Q: The target is bacterial large ribosomal subunit protein uL24: MRIKKGDSVLIIAGDDRGKTGKVLKVFSNKNRAIVEGVNFIKRHTRQTRRAQKGGIIEKEAPVNLSNLLVFCPKCSSPTKVSFKVLEGETGEKPSKVRICRKCGEII

The starting antibody Fv, numbered sequentially along each chain, is: VH: QVQLVQSGAEVKKPGASVKVSCKASGYTFTGNIIHWVRQAPGQGLEWMGWIYLRLGIPNYAQKVQGRVTMTADTSTSTAYMDLRSLRSDDTAVYYCARNGYRPRMGVWGQGTTVTVSS VL: DIVMTQTPLSLSVTPGQPASISCKSSQSLLYTDGNSKLYWYLQKPGQPPQLLIYEASNRASGVPDRFSGSGSGTDFTLKISRVEAEDVGIYYCMQGIQTPYTFGQGTKVEIK

The predicted pose of the binder on its target:
Amino acid sequence: MRIKKGDSVLIIAGDDRGKTGKVLKVFSNKNRAIVEGVNFIKRHTRQTRRAQKGGIIEKEAPVNLSNLLVFCPKCSSPTKVSFKVLEGETGEKPSKVRICRKCGEII
Amino acid sequence: QVQLVQSGAEVKKPGASVKVSCKASGYTFTGNIIHWVRQAPGQGLEWMGWIYLRLGIPNYAQKVQGRVTMTADTSTSTAYMDLRSLRSDDTAVYYCARNGYRPRMGVWGQGTTVTVSS
Amino acid sequence: DIVMTQTPLSLSVTPGQPASISCKSSQSLLYTDGNSKLYWYLQKPGQPPQLLIYEASNRASGVPDRFSGSGSGTDFTLKISRVEAEDVGIYYCMQGIQTPYTFGQGTKVEIK
Repeated sequence: MRIKKGDSVLIIAGDDRGKTGKVLKVFSNKNRAIVEGVNFIKRHTRQTRRAQKGGIIEKEAPVNLSNLLVFCPKCSSPTKVSFKVLEGETGEKPSKVRICRKCGEII
Repeated sequence: QVQLVQSGAEVKKPGASVKVSCKASGYTFTGNIIHWVRQAPGQGLEWMGWIYLRLGIPNYAQKVQGRVTMTADTSTSTAYMDLRSLRSDDTAVYYCARNGYRPRMGVWGQGTTVTVSS
Repeated sequence: DIVMTQTPLSLSVTPGQPASISCKSSQSLLYTDGNSKLYWYLQKPGQPPQLLIYEASNRASGVPDRFSGSGSGTDFTLKISRVEAEDVGIYYCMQGIQTPYTFGQGTKVEIK
């Protein structure tokens, strides 16, 4: 997965360009993620038996993964990610790790 | 060696603007970030924001949001910080700084003194 | 915003004696890579800040080994094993885990 929960990311496009935040959830099948503090939408809530008041609340909506760069924990730069396959022992599954395209370190 | 060289001292009146430059030399422009930090006389360090040089994308501290613009010219390896509607409490030394391999703000400019007085 | 609190704010040290500075953050600085995003800077009189320690415990290039950093999460310490005259200045901790990046108040170190 190019973007993982817990990554610090920079928004590079759209109305939230320049904002940063932590990835809270990834929807890999939709190529989207929820980023803390980014892409707020307003939702109407209705008064129900459980909710004493209706109103408008703000909640983060998903943003497209293509609009995100990861802050590399090693070189502290926004970066795109590549992958490297690490061969296992005979009979073990290969593993895949993320590589910072700026400094080459495993993320 | 990587160096950051800033523009010279400025004296301004309240309400004016100031634009400080920060020229990088060496190999610093491979997608790096330039931070701006200020220090009022006798006070500590205050982060103002940064600019991601490759895409020109800034991130501003809320305290200065709306009064500051950070830009970069990648062809000259120069970052700029433009502070508008100056007040006397904007009197400070303004530093630019860049990240190193793993360090944040590992290389600092010499500082630019901005004095705002009537 | 993450608040960074340094103690003491001032320190007078006899040359050759050790010094210790504490830095506490209001939130964890531990990142998913296992490193705390805590940085120490020294600002000598009349100079810009210079980086001493990155990611809590790693000395920056050219920093003498009498400087050491320790801690993780929210509690961090900078130690100078033998203070020399050239170590005079103001020491700042800074968190680099989230914007806005924030500094401690500074600790002034003097020779008595």

A: All structures and outcomes here are a model's predictions, plausible but untested by measurement.

Q: Round one is heavy-chain W50R, where the tryptophan rests against target L10, T20 and F71. Would this variant bind better or worse than the start, our template?

A: Worse, by prediction. No reliable pose emerges, but a charged arginine is probably a poor substitute for a broad ring on this largely nonpolar patch.

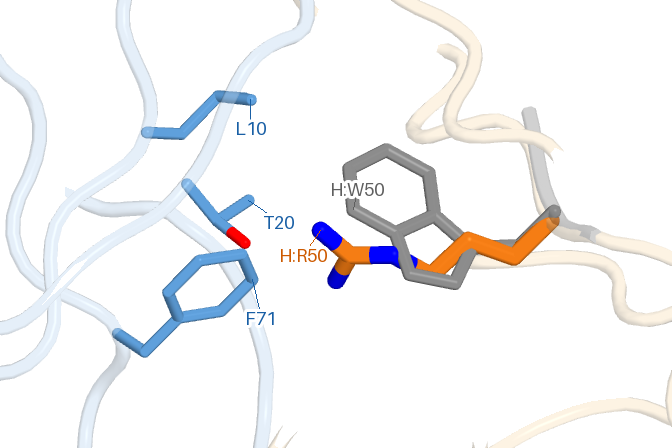
Heavy-chain W50R overlaid on the template's pose, with the old side chain gray, the new one orange, and target L10, T20 and F71 blue. In every panel, a dashed line is a polar contact in that particular model; the discussion ignores those that don't recur across predictions.

Q: Heavy-chain Y52 lies against target L10, L69 and P78. What would you expect Y52E to do to binding?

A: Probably weaken it. The variant's placement is uncertain, though leucines and proline would offer a carboxylate little in exchange for the water it sheds.

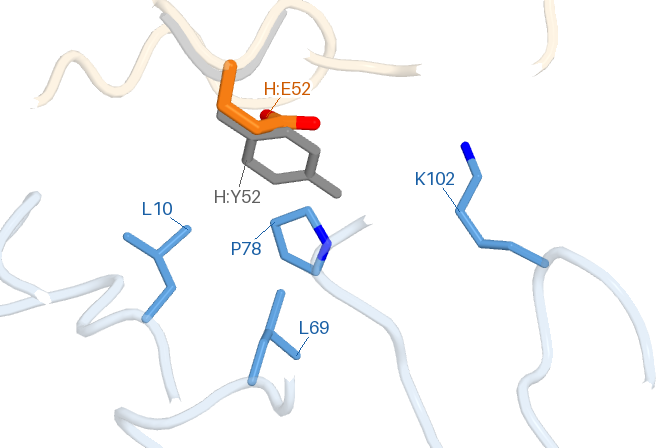
Heavy-chain Y52E with target L10, L69, P78 and K102.

Q: Heavy-chain I33 touches target P78. Is complex formation favoured or disfavoured by I33H?

A: Disfavoured in the model, which finds no dependable arrangement. The more polar histidine may fit the proline ring less well than isoleucine does.

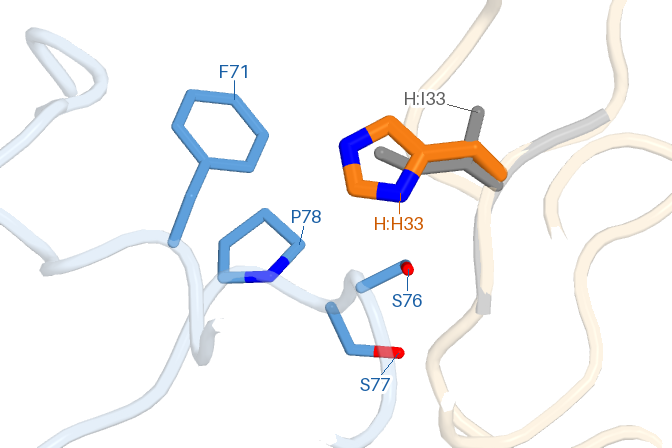
Heavy-chain I33H overlaid on the template's pose, with target F71, S76, S77 and P78.

Q: Heavy-chain R104, in CDR-H3, only grazes target S76. Would R104E outcompete the template?

A: Yes, it is predicted to. The glutamate sits against target S76 and hydrogen-bonds to it, although simply removing the long, positive arginine could be what helps. R104E enters the template.

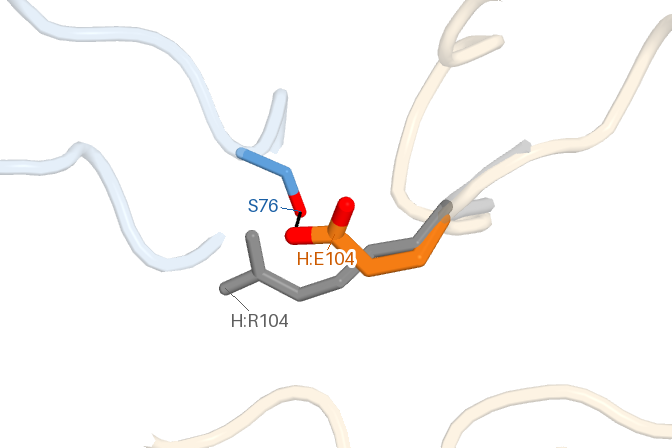
Heavy-chain R104E with target S76.

Q: Light-chain T32, in CDR-L1, meets target G6. Would T32Y bind better or worse?

A: Neither; predicted binding is about the same. Tyrosine keeps that contact and hydrogen-bonds to target K22. Possibly offsetting this, heavy-chain R102 loses a backbone hydrogen bond to target K74, and heavy-chain R54 nears the similarly positive target K80. The template stays, as it does after any tie.

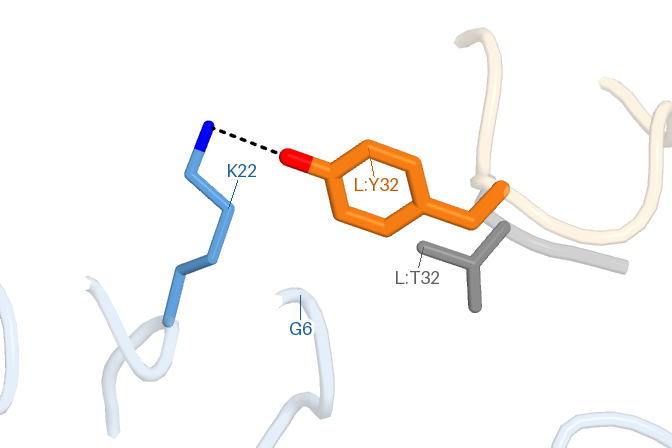
Light-chain T32Y with target G6 and K22.

Q: What should light-chain T32S, which trims that same threonine beside target G6, do to binding?

A: Probably nothing, according to the model. Serine hardly reaches the glycine, and heavy-chain R102 lets go of target K74 and S76, suggesting these contacts contribute little here.

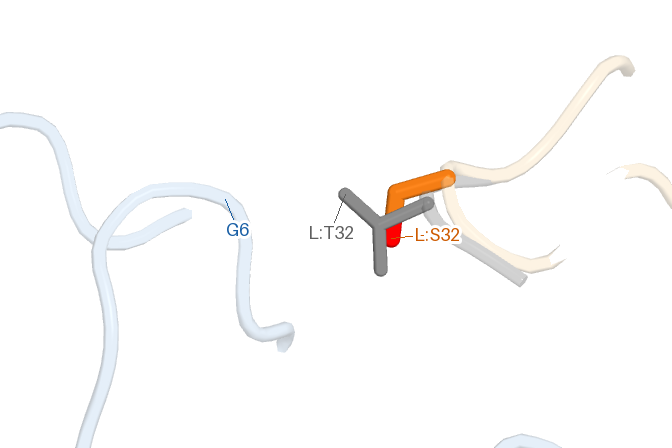
Light-chain T32S with target G6.

Q: Light-chain N35 has no consistent contact with the target. Does N35K favour or disfavour the complex?

A: Neither, as modelled. Lysine finds no lasting partner either, which may be why the added charge is tolerated.

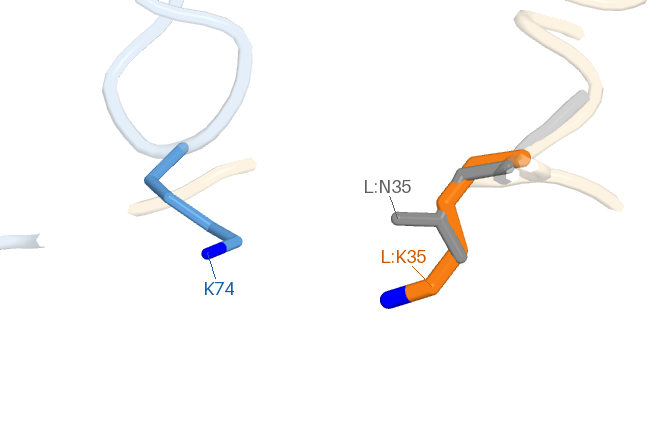
Light-chain N35K with target K74.

Q: Heavy-chain Y101 leans on target C103 and E105, hydrogen-bonding to the latter. Would Y101A outcompete the template?

A: Plausibly not; the predictions look evenly matched. Alanine makes no stable contact, and neighbouring heavy-chain R102 loses its hold on target K74 and S76. This stretch of CDR-H3 seems to matter less than its contacts suggest.

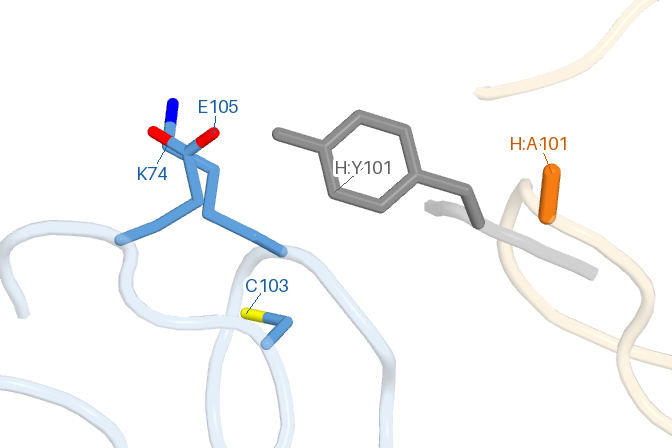
Heavy-chain Y101A with target K74, C103 and E105.

Q: Heavy-chain L55, in CDR-H2, nestles against target I12 while its backbone hydrogen-bonds to target R17. Would L55Y bind better or worse?

A: Far worse, the model predicts. It gives no trustworthy pose, but the larger, rigid ring may not fit where leucine does.

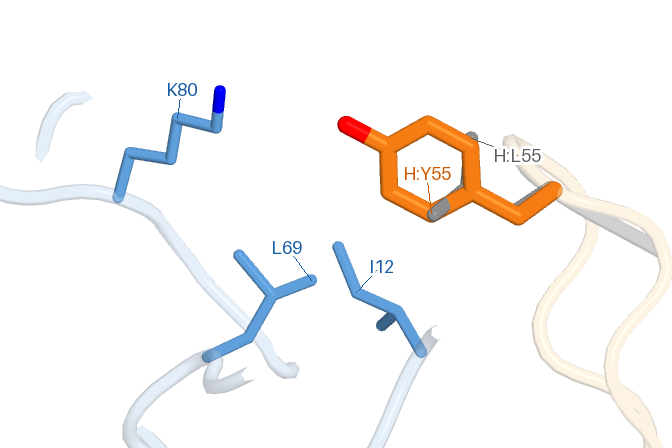
Heavy-chain L55Y with target I12, L69 and K80.

Q: Heavy-chain R102 lies against target K74, another positive residue, and its backbone hydrogen-bonds to target K74 and S76. What do you expect R102E to do?

A: I expect no real change in binding. Glutamate forms no persistent contact, and heavy-chain Y101 loses its hydrogen bond to target E105. Relief from charge repulsion may balance the lost contacts, or neither may count for much.

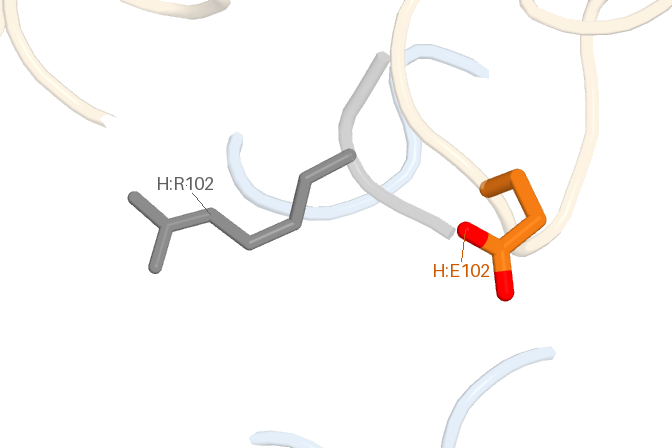
Heavy-chain R102E, with the template overlaid on the variant's pose.

Q: Light-chain T99, in CDR-L3, hydrogen-bonds to target T20. Is the complex favoured or disfavoured by T99A?

A: Its formation is predicted to be unaffected. Alanine lacks the hydroxyl and just brushes target T20, so that bond may be worth little more than one to water.

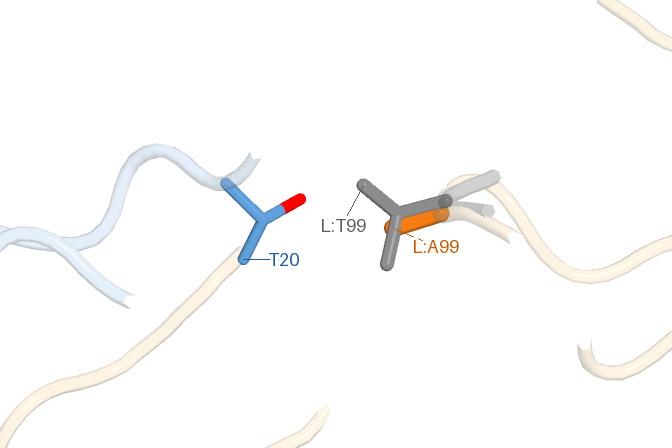
Light-chain T99A with target T20.

Q: Heavy-chain E104 touches and hydrogen-bonds to target S76. Would E104T outcompete the template?

A: Yes, in the model it would. Threonine only skims target S76, so the contacts don't explain the gain, and glutamate's hydrogen bond appears dispensable. The order of arginine, glutamate and threonine suggests that smaller suits this spot. E104T is carried forward.

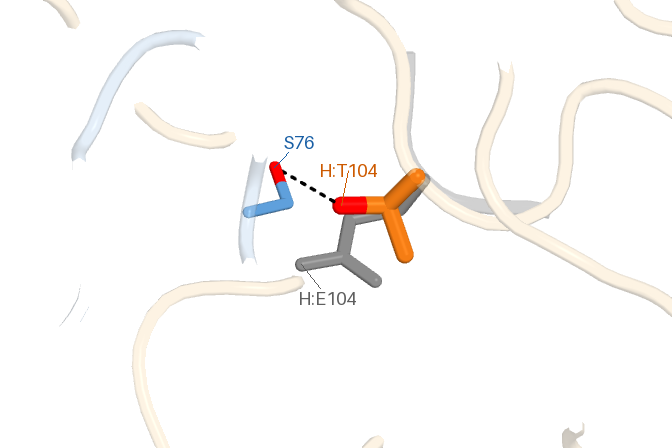
Heavy-chain E104T with target S76.

Q: In this template, heavy-chain Y52 still covers target L10, L69 and P78. Would Y52E bind better or worse here?

A: Worse again, by prediction. Glutamate retains target P78 but loses both leucines, supporting the idea that the ring's nonpolar surface matters.

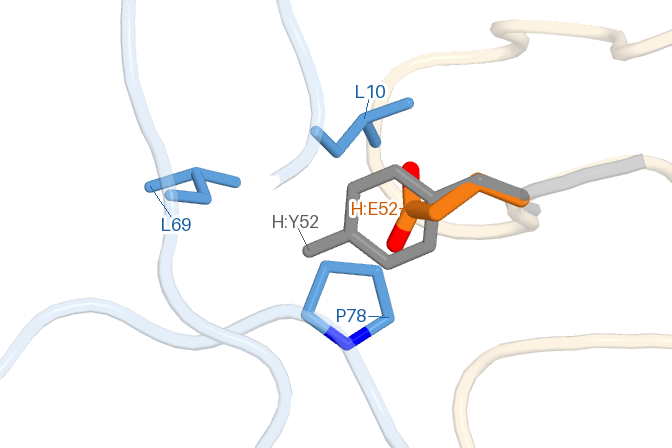
Heavy-chain Y52E with target L10, L69 and P78.

Q: Heavy-chain F29, in CDR-H1, makes no regular contact with the target. How should F29D affect binding?

A: Probably not at all, as computed. Aspartate forms a salt bridge with target K102, but the cost of shedding water or losing phenylalanine's support within the loop may cancel it.

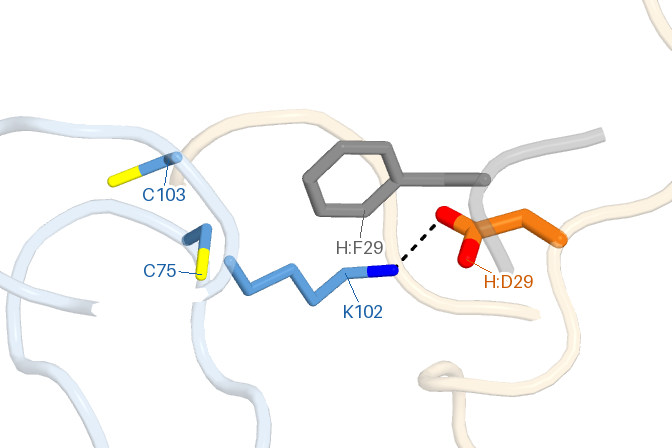
Heavy-chain F29D with target C75, K102 and C103.

Q: Heavy-chain W50N replaces the ring on target L10, T20 and F71. Is complex formation favoured or disfavoured?

A: Strongly disfavoured in the prediction, with no convincing pose. Since neutral asparagine and charged arginine both lose, the missing aromatic surface is the likely common cause.

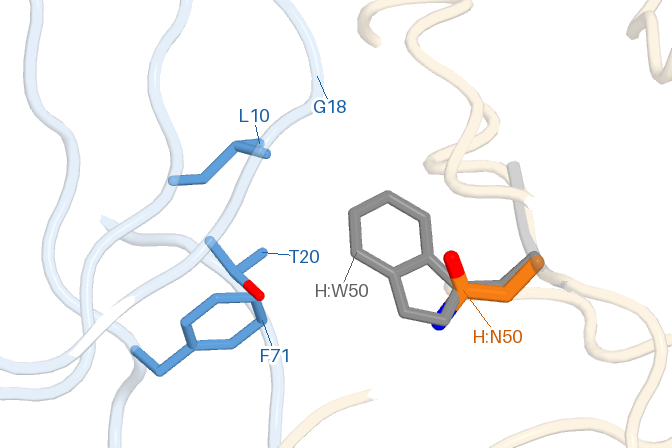
Heavy-chain W50N overlaid on the template's pose, with target L10, G18, T20 and F71.

Q: Heavy-chain I57 presses against target I12 and R17. Would I57D outcompete the template?

A: No, it is predicted to lose by a wide margin, and it cannot be placed reliably. Despite the target arginine nearby, this position probably needs hydrophobic bulk more than an opposite charge.

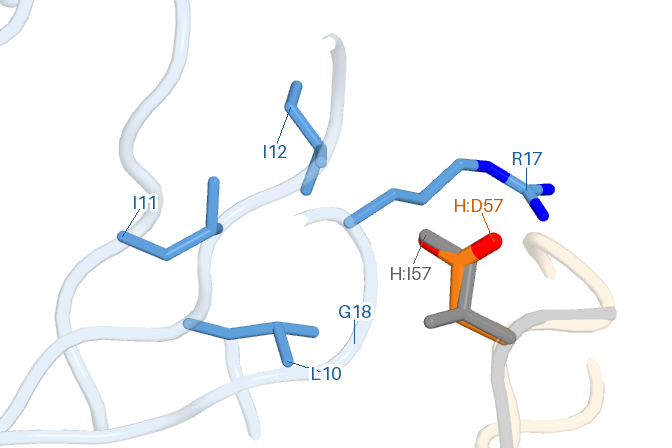
Heavy-chain I57D overlaid on the template's pose, with target L10, I12, R17 and G18.

Q: Heavy-chain P103, in CDR-H3, has no steady partner on the target. Would P103Q bind better or worse?

A: Better, the model predicts. Glutamine itself only grazes target S76, but the backbone of heavy-chain G31 gains a hydrogen bond to target S77. Heavy-chain Y101 now meets target K74, and the charge of heavy-chain R102 no longer sits close to that lysine. Removing proline's constraint may let the loop settle more comfortably. P103Q joins the template.

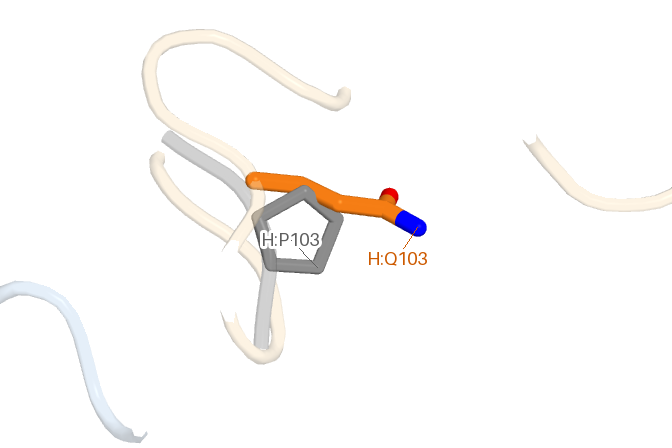
Close-up of heavy-chain P103Q.

Q: Light-chain T32 still rests on target G6. What would you expect T32Y to do to binding in this round?

A: Weaken it greatly, by prediction. Tyrosine touches target G6 without its earlier bond to target K22. Heavy-chain G31 and Y101 lose hydrogen bonds to target S77 and E105, heavy-chain N99 stops packing against target S76, and heavy-chain R102 again approaches the charge of target K74. In exchange, heavy-chain I57 reaches target G18 and the backbone of heavy-chain Q103 bonds to target S76. The ring may shift the whole fit in a way the earlier template could tolerate.

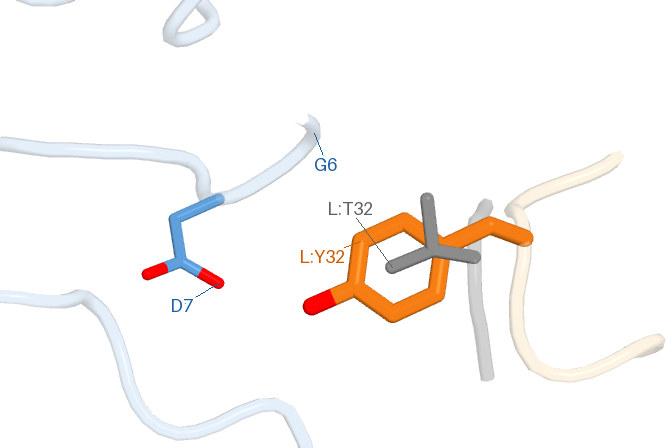
Light-chain T32Y with target G6 and D7.

Q: Which design ranks highest overall?

A: The one with heavy-chain P103Q and R104T relative to the start. It is predicted to be far better than the start, with moderate confidence in its interface.

Its sequence is: VH: QVQLVQSGAEVKKPGASVKVSCKASGYTFTGNIIHWVRQAPGQGLEWMGWIYLRLGIPNYAQKVQGRVTMTADTSTSTAYMDLRSLRSDDTAVYYCARNGYRQTMGVWGQGTTVTVSS VL: DIVMTQTPLSLSVTPGQPASISCKSSQSLLYTDGNSKLYWYLQKPGQPPQLLIYEASNRASGVPDRFSGSGSGTDFTLKISRVEAEDVGIYYCMQGIQTPYTFGQGTKVEIK

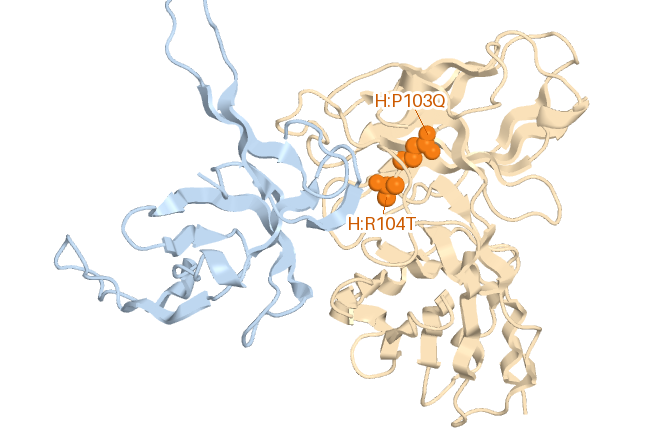
The whole complex, with the target pale blue, the binder pale orange, and heavy-chain Q103 and T104 as orange spheres.

Q: What does this target want from a binder?

A: The predictions favour a well-fitted hydrophobic face on the heavy chain. That means aromatic W50 on target L10, T20 and F71, aromatic Y52 on target L10, L69 and P78, aliphatic L55 and I57 around target I12, and aliphatic I33 on target P78. In CDR-H3 they prefer glutamine to proline at 103, and compact threonine to glutamate or arginine at 104.

They disfavour polar or charged replacements in that face, a bulky ring at heavy-chain 55, and tyrosine at light-chain 32 alongside the final CDR-H3. Individual polar contacts elsewhere, such as those from heavy-chain 29 and 101 or light-chain 99, come and go with little predicted effect.